Student: What are the target and the starting design?

Tutor: The target is the Tol-pal system-associated acyl-CoA thioesterase from Pseudomonadota: MKGESIFRVYYEDTDAGGIVYHANYLRFMERGRAEWLRSLGLDQNILKTDYSILFVVVKSEIYYKSPARLDDQIKVFTEVKQLKRASVIFAQRIENSLVELCMANNVVACVDSKSLVPKRIPDQLLGIFTNGD

The starting design is a helical minibinder of 77 residues: FKELIREIRDIIWAMIAIYPIIQPDELFKKGMDAFEEFADLMHDYEKDPSEENIQKLRKLKEKAKKLLKEFEEKAAQ

The predicted pose of the binder on its target:
């Protein structure tokens, strides 16, 4: 399933030059993944309490194309690029009204919420993620 | 047995922690393959705690130790 989330760039997101500090694009993408999960009826609480799992980011590969500025409205697009038994690769990109601002591949790994031992994505969630529709 | 699982987990996370320093895509893929294998073997062991499945975990430990050395050697360059 593809997700779309809309955010406003606030002063706290920018640096002295009035553009979004590059590390903050990763924060927007994390929020995008969280909203994608929520659109599927899931959130971090449900993952922890009902499935005893946690998703942790183990790699982010990000390409910066154009700066976002204060007061920009940005869209974060979230899509599953690859789904494995215990990890997911998300393809994410961010646009404003005019251009693409950045794109990334974010690899998240599924672990037991207490021990952090790698854990298979529960079959129910695997079906939800692949259905994507 | 808990010690074996803890040892494998720690080796896997040590590789993940090294990746940002070296960042070779092929080596990262090998690390994630070991991660995926560990998840599968834990699932198999939980369903069938046989000596056969314990031996598979012991083999994974040795494989992961060798792979971690490869990560460490790349990080030293």
């Amino acid at each position: 399933m593809k997700g779309e989330s809309i955010f406003r760039v606030y002063y706290e997101d920018t640096d002295a030059g009035g553009i979004v500090y590059h590390a903050n694009y990763l924060r927007f993408m994390e929020r995008g993944r969280a909203e994608w999960l929520r659109s599927l009826g899931l959130d971090q609480n449900i993952l922890k309490t009902d499935y005893s799992i946690l998703f942790v980011v183990v790699k982010s590969e990000i390409y910066y194309k154009s700066p976002a500025r204060l007061d920009d409205q940005i869209k974060v697009f979230t899509e599953v690029k690859q789904l494995k038994r215990a990890s997911v690769i998300f393809a994410q990109r961010i646009e404003n009204s005019l251009v693409e601002l950045c794109m990334a591949n974010n690899v998240v790994a599924c672990v037991d919420s207490k021990s952090l031992v790698p854990k298979r994505i529960p079959d129910q969630l695997l079906g939800i993620f692949t259905n994507g529709d | 047995f808990k010690e074996l699982i803890r040892e494998i987990r720690d080796i896997i996370w040590a590789m993940i922690a090294i990746y940002p320093i070296i960042q070779p895509d092929e080596l990262f893929k090998k690390g994630m393959d070991a991660f995926e294998e560990f998840a599968d073997l834990m699932h198999d062991y939980e369903k069938d705690p046989s000596e056969e499945n314990i031996q598979k975990l012991r083999k994974l430990k040795e494989k992961a130790k060798k792979l971690l050395k490869e990560f460490e050697e790349k990080a030293a360059q």

All structures and binding effects here are computational predictions, not experimental measurements.

Student: How does the binder sit?

Tutor: Two helices lie against the target's strands and loops. On helix 1, I5 and R9 touch target V117, W13 touches V56, and I16 touches V58, while R9 and W13 hydrogen-bond to the backbone of S115 and L116.

On helix 2, F28 rests on target K59 and V107, M32 on V58, F35 on A86, A109, V111 and P118, and F38 on V117 and P118. Binder E36 hydrogen-bonds to the target's R85 to S87 stretch, D25 and D40 form salt bridges with K59 and R120, and A39 and H43 also meet R120. We compare each variant with the template, meaning the best design so far.

Student: Good or bad for predicted binding: F38Y?

Tutor: Bad. Tyrosine still lies on target V117 and P118, but binder I5 loses V117 and R9 stops packing against L116, although W13 gains V111. The added hydroxyl may suit this nonpolar patch poorly and nudge helix 1. F38 stays.

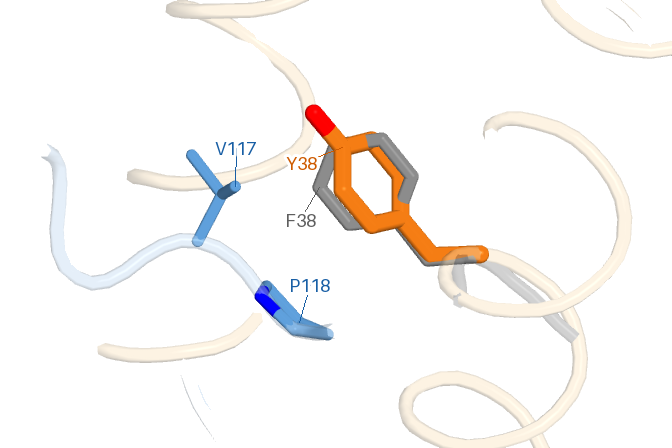
F38Y beside target V117 and P118, with the old side chain gray, the new one orange and target residues blue. Only one of the repeated predictions is pictured each time, with dashes for its possible hydrogen bonds; some don't hold up in repeat predictions, and the text doesn't count them.

Student: What does H43Y do to binding?

Tutor: It is predicted to strengthen binding, and this variant becomes the template. Histidine both touches and hydrogen-bonds to target R120, whereas tyrosine keeps only the packing. A larger aromatic ring may make a good surface for arginine's flat, charged end.

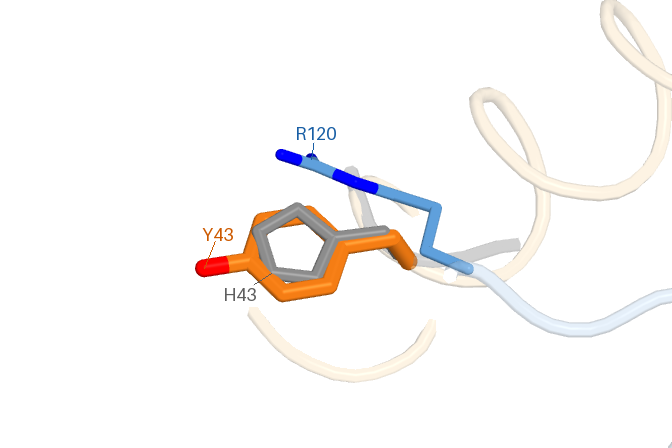
H43Y beside target R120.

Student: If Y19L+A39D were made, would you expect a stronger or weaker binder?

Tutor: Much weaker, with no reliable bound arrangement predicted. In the template, Y19 on helix 1 only grazes target V58, while A39 nestles against P118, K119 and R120. Aspartate probably forces bulk and charge into a tight space, but the two replacements come together, so neither can be blamed alone.

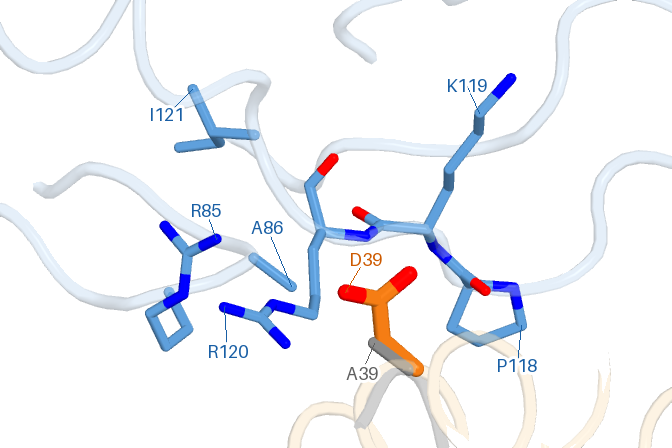
A39D, laid onto the earlier design's pose, with target R85, A86, P118, K119, R120 and I121.

Student: Is D25E a gain-of-affinity replacement?

Tutor: No, predicted affinity drops sharply. In this template D25, on helix 2, only brushes target K59. The longer glutamate makes a salt bridge with it, and binder M32 picks up V58, so the contacts don't explain the loss. We keep D25.

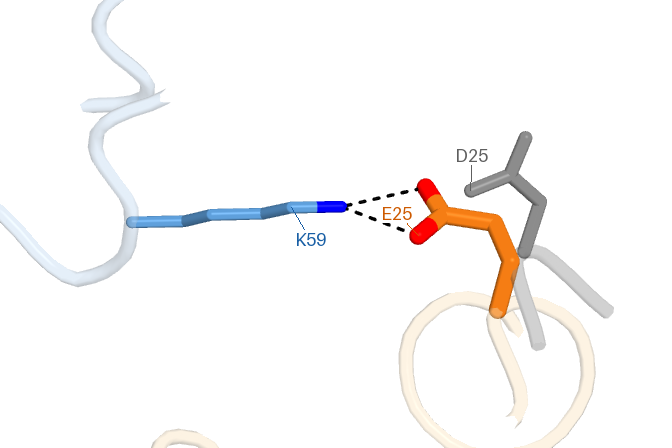
D25E beside target K59.

Student: Describe the change in predicted affinity resulting from E36W+D40Q.

Tutor: It falls steeply, and the binder has no dependable placement. Template E36 hydrogen-bonds to the backbone of target R85, A86 and S87 and to the S87 side chain, while D40 pairs with R120. Tryptophan cannot accept hydrogen bonds as a carboxylate does, and glutamine cannot form a salt bridge. Either loss, or both, could be responsible.

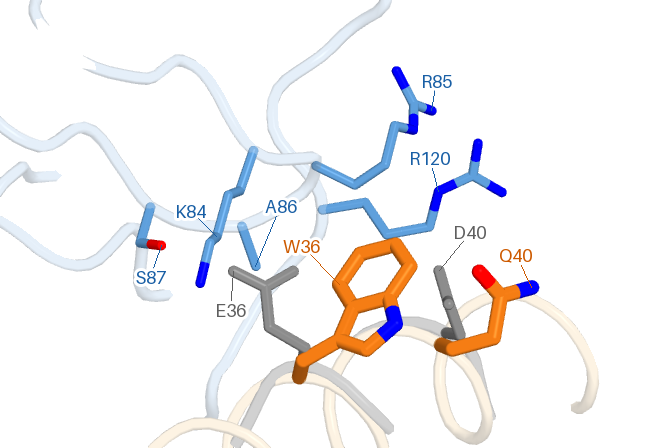
E36W+D40Q with target K84, R85, A86, S87 and R120.

Student: Good or bad for predicted binding: D25E+F28E?

Tutor: Very bad. F28 lies across target K59 and V107. E28 still touches K59 and forms a salt bridge with it, but loses V107. E25 has no lasting contact, and binder W13 gains V58. Giving up nonpolar cover may hurt, though D25E alone already fares very poorly, so we cannot assign a cost to F28E.

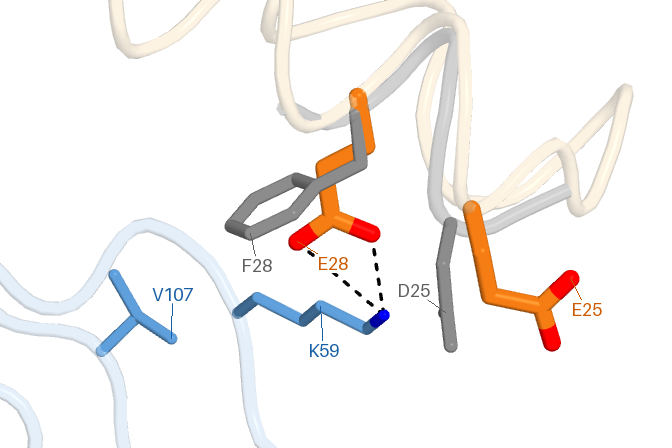
D25E+F28E with target K59 and V107.

Student: What does D25Q do to binding?

Tutor: It greatly weakens predicted binding. Glutamine only skims target K59 and E61, where aspartate skims K59. Lost charge cannot be the whole story, since glutamate keeps the charge and also does badly. Both are longer than aspartate, so perhaps a short side chain fits best at the start of helix 2.

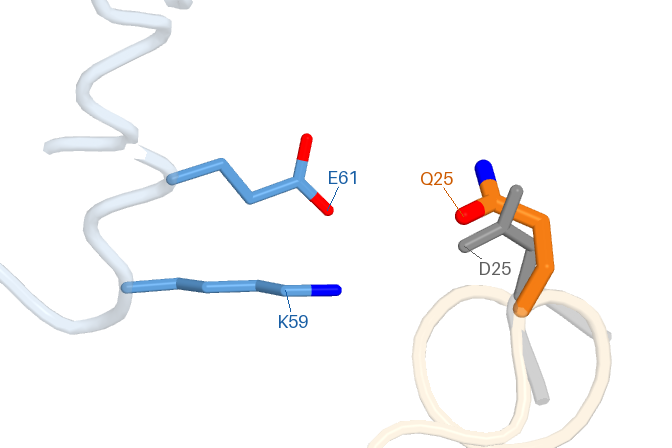
D25Q with target K59 and E61.

Student: If A17G were made, would you expect a stronger or weaker binder?

Tutor: Far weaker. Neither residue keeps contact with the target at this position on helix 1. Binder W13 and F28 actually gain V58, and D25 bridges to K59, so the contacts don't account for it. Glycine's flexibility tends to destabilize helices, which may be the cause. A17 stays.

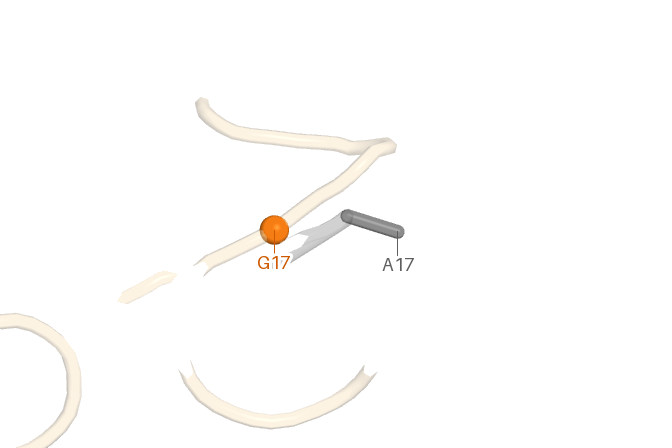
A17G, with no target residue close enough to draw.

Student: Is F38W+Y43T a gain-of-affinity pair?

Tutor: No, it reduces predicted affinity severely. W38 keeps target P118 but loses V117, as does binder I5, while T43 still touches R120. Elsewhere, binder I12 gains P118, F28 gains V58 and D25 pairs with K59. The bulky indole may disturb the fit around V117, and threonine offers arginine less surface, but their effects cannot be separated.

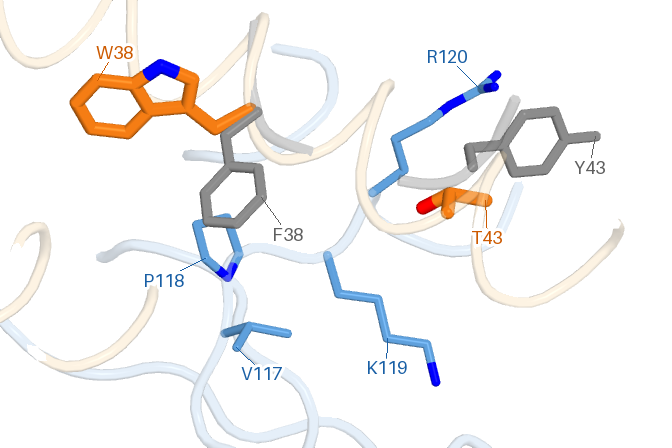
F38W+Y43T with target V117, P118, K119 and R120.

Student: Describe the change in predicted affinity resulting from P20Q.

Tutor: It falls a long way. P20, on helix 1, has no regular partner, and glutamine only grazes target V57 and V58. Binder Y19 gains packing and a hydrogen bond with K59, and W13 gains V58. Nothing in those contacts explains the fall, and this template keeps its proline.

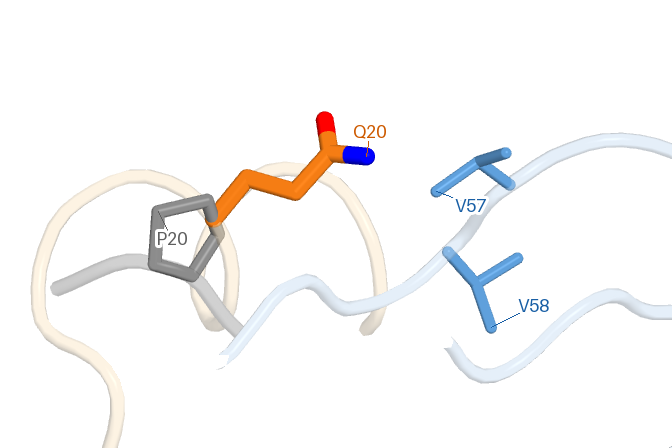
P20Q with target V57 and V58.

Student: Good or bad for predicted binding: P24D?

Tutor: Good, and it joins H43Y in the template. Position 24 is in the loop before helix 2, and neither residue holds a target contact. However, binder Y19 now packs against and hydrogen-bonds to target K59, and D25 forms a salt bridge with it. Aspartate may settle the loop or cap the helix. Those contacts also appear in poor variants, so they are not a sufficient explanation.

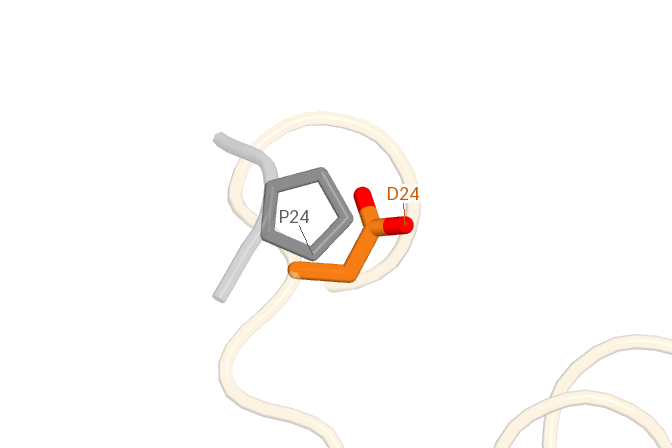
P24D, with no target residue near enough to show.

Student: What does A14S do to binding?

Tutor: Nothing notable; predicted binding holds steady. Neither alanine nor serine engages the target from this spot on helix 1, which seems to tolerate a small polar group. The template keeps A14.

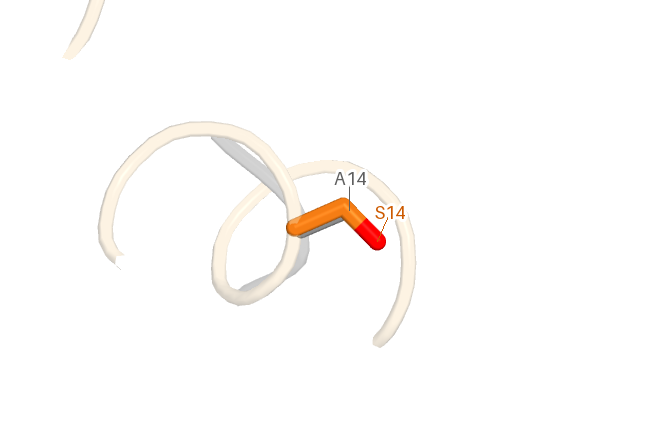
A14S, with no target residue within drawing range.

Student: If F35L were made, would you expect a stronger or weaker binder?

Tutor: Neither; the prediction is comparable, so F35 stays. Leucine keeps target A109 and P118 but gives up A86 and V111, while binder M32 gains V58. A smaller hydrophobic side chain apparently covers enough of this patch.

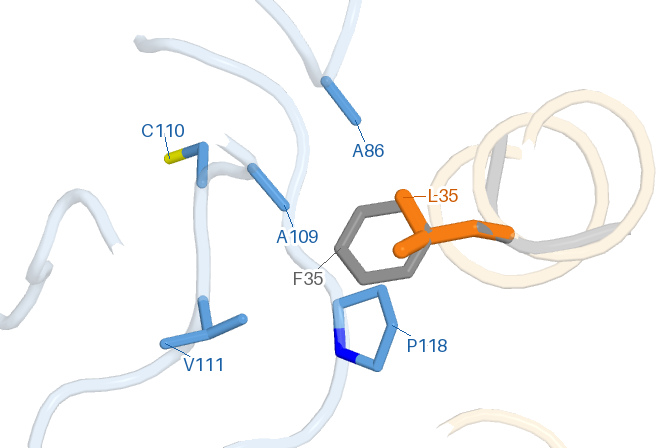
F35L with target A86, A109, C110, V111 and P118.

Student: Is F35W a gain-of-affinity replacement?

Tutor: No, it reduces predicted affinity. Tryptophan keeps target A109, V111 and P118, and trades packing on A86 for a hydrogen bond to its backbone. Since leucine and phenylalanine both serve, the larger ring probably crowds the site.

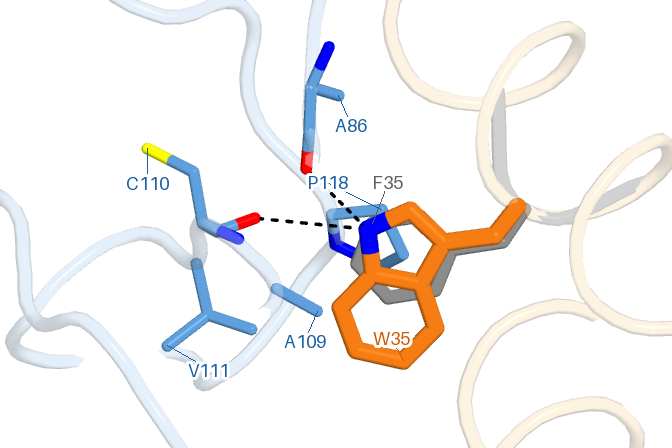
F35W with target A86, A109, C110, V111 and P118.

Student: Describe the change in predicted affinity resulting from Y43H.

Tutor: It holds steady. Histidine restores the hydrogen bond to target R120 and still lies against it. Tyrosine's earlier advantage is not evident now that D24 is present, so either ring seems adequate here. The template retains Y43.

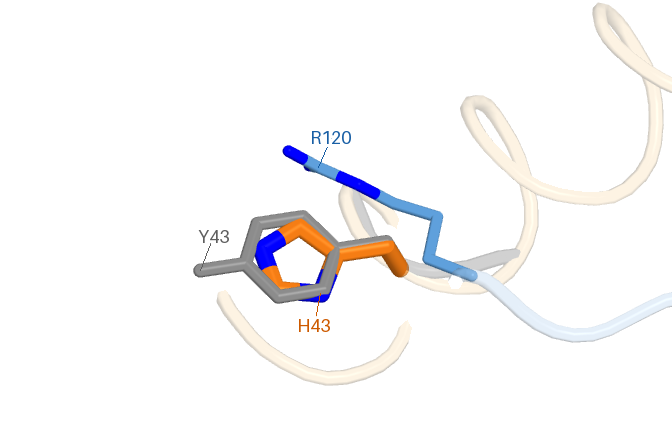
Y43H beside target R120.

Student: Good or bad for predicted binding: P20Q on the current template?

Tutor: Good, and it is carried forward. Where proline has no contact, Q20 now hydrogen-bonds to the backbone of target V58, although binder Y19 loses its hydrogen bond to K59. The only difference in sequence from the earlier P20Q variant is P24D. That loop replacement may let glutamine's amide line up with the target strand.

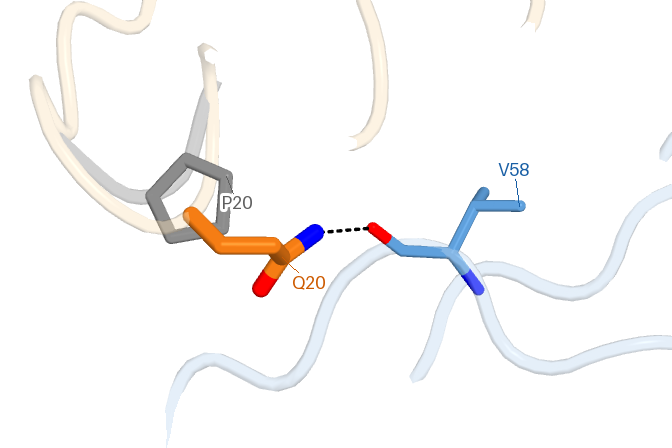
P20Q beside target V58.

Student: What does L68H do to binding?

Tutor: Little, according to the prediction. Position 68 is on helix 3, and neither leucine nor histidine has a stable contact with the target. L68 stays.

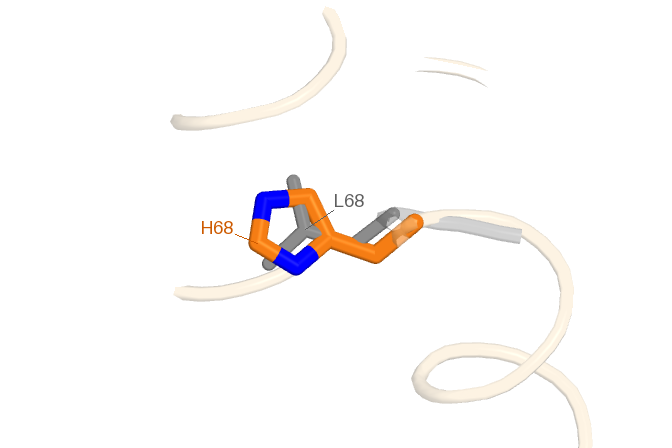
L68H, with no target residue close enough to draw.

Student: If F1N+Q23R were made, would you expect a stronger or weaker binder?

Tutor: Stronger, and both enter the template. The binder's first residue makes no lasting target contact either way. In the loop, Q23 has no partner, but the longer arginine hydrogen-bonds to the backbone of target S60. That is a plausible source of the gain, though no variant separates it from F1N.

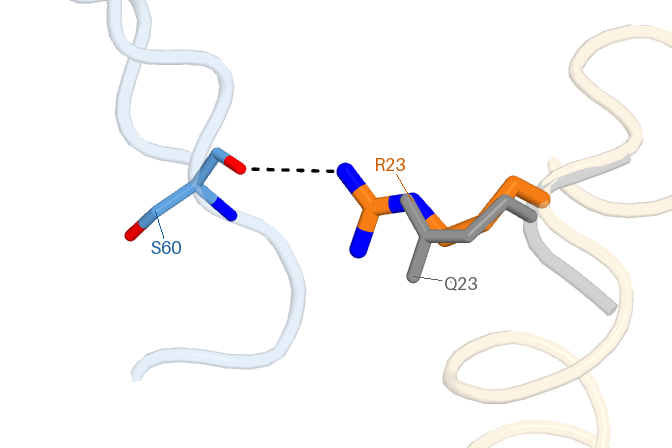
Q23R beside target S60.

Student: Which design is best overall?

Tutor: The one carrying F1N+P20Q+Q23R+P24D+H43Y: NKELIREIRDIIWAMIAIYQIIRDDELFKKGMDAFEEFADLMYDYEKDPSEENIQKLRKLKEKAKKLLKEFEEKAAQ

It is predicted to bind far better than the starting design, and its interface is modelled with confidence.

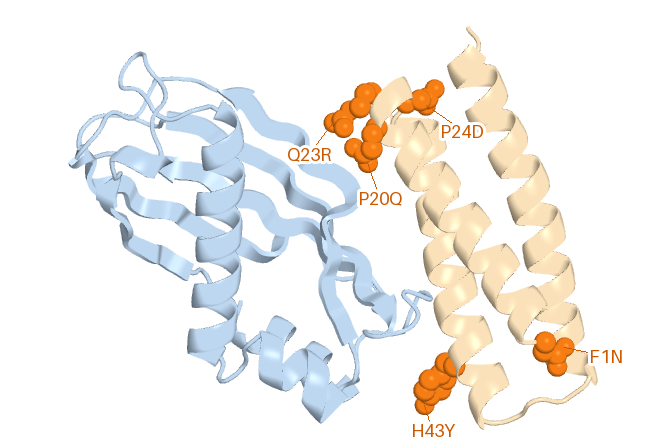
The whole final complex, with the target pale blue, the binder pale orange and side chains that differ from the start as orange spheres.

Student: So what does this target want from a binder?

Tutor: The predictions favor a closely fitted nonpolar core. Binder W13, I16 and F28 cover target V56, V58 and V107, while I5, F35 and F38 cover the patch from A109 to P118. Position 35 takes phenylalanine or leucine, and position 38 does best with phenylalanine among the rings tried.

Around that core, they favor polar side chains that reach the target's backbone: R9 to S115, E36 to R85 through S87, R23 to S60, and Q20 to V58, with Q20 helping only alongside D24. Target K59 is met by Y19 and a short, acidic D25, and R120 by a small A39, an acidic D40 and tyrosine or histidine at 43. Support for R23, E36, A39 and D40 comes from paired replacements, and I5, R9, W13 and I16 are never varied.

The predictions disfavor tryptophan at 35, tyrosine at 38, glutamate or glutamine at 25, and glycine at 17. They also weigh against Y19L+A39D, E36W+D40Q, D25E+F28E and F38W+Y43T. An added salt bridge or hydrogen bond does not by itself promise better predicted binding.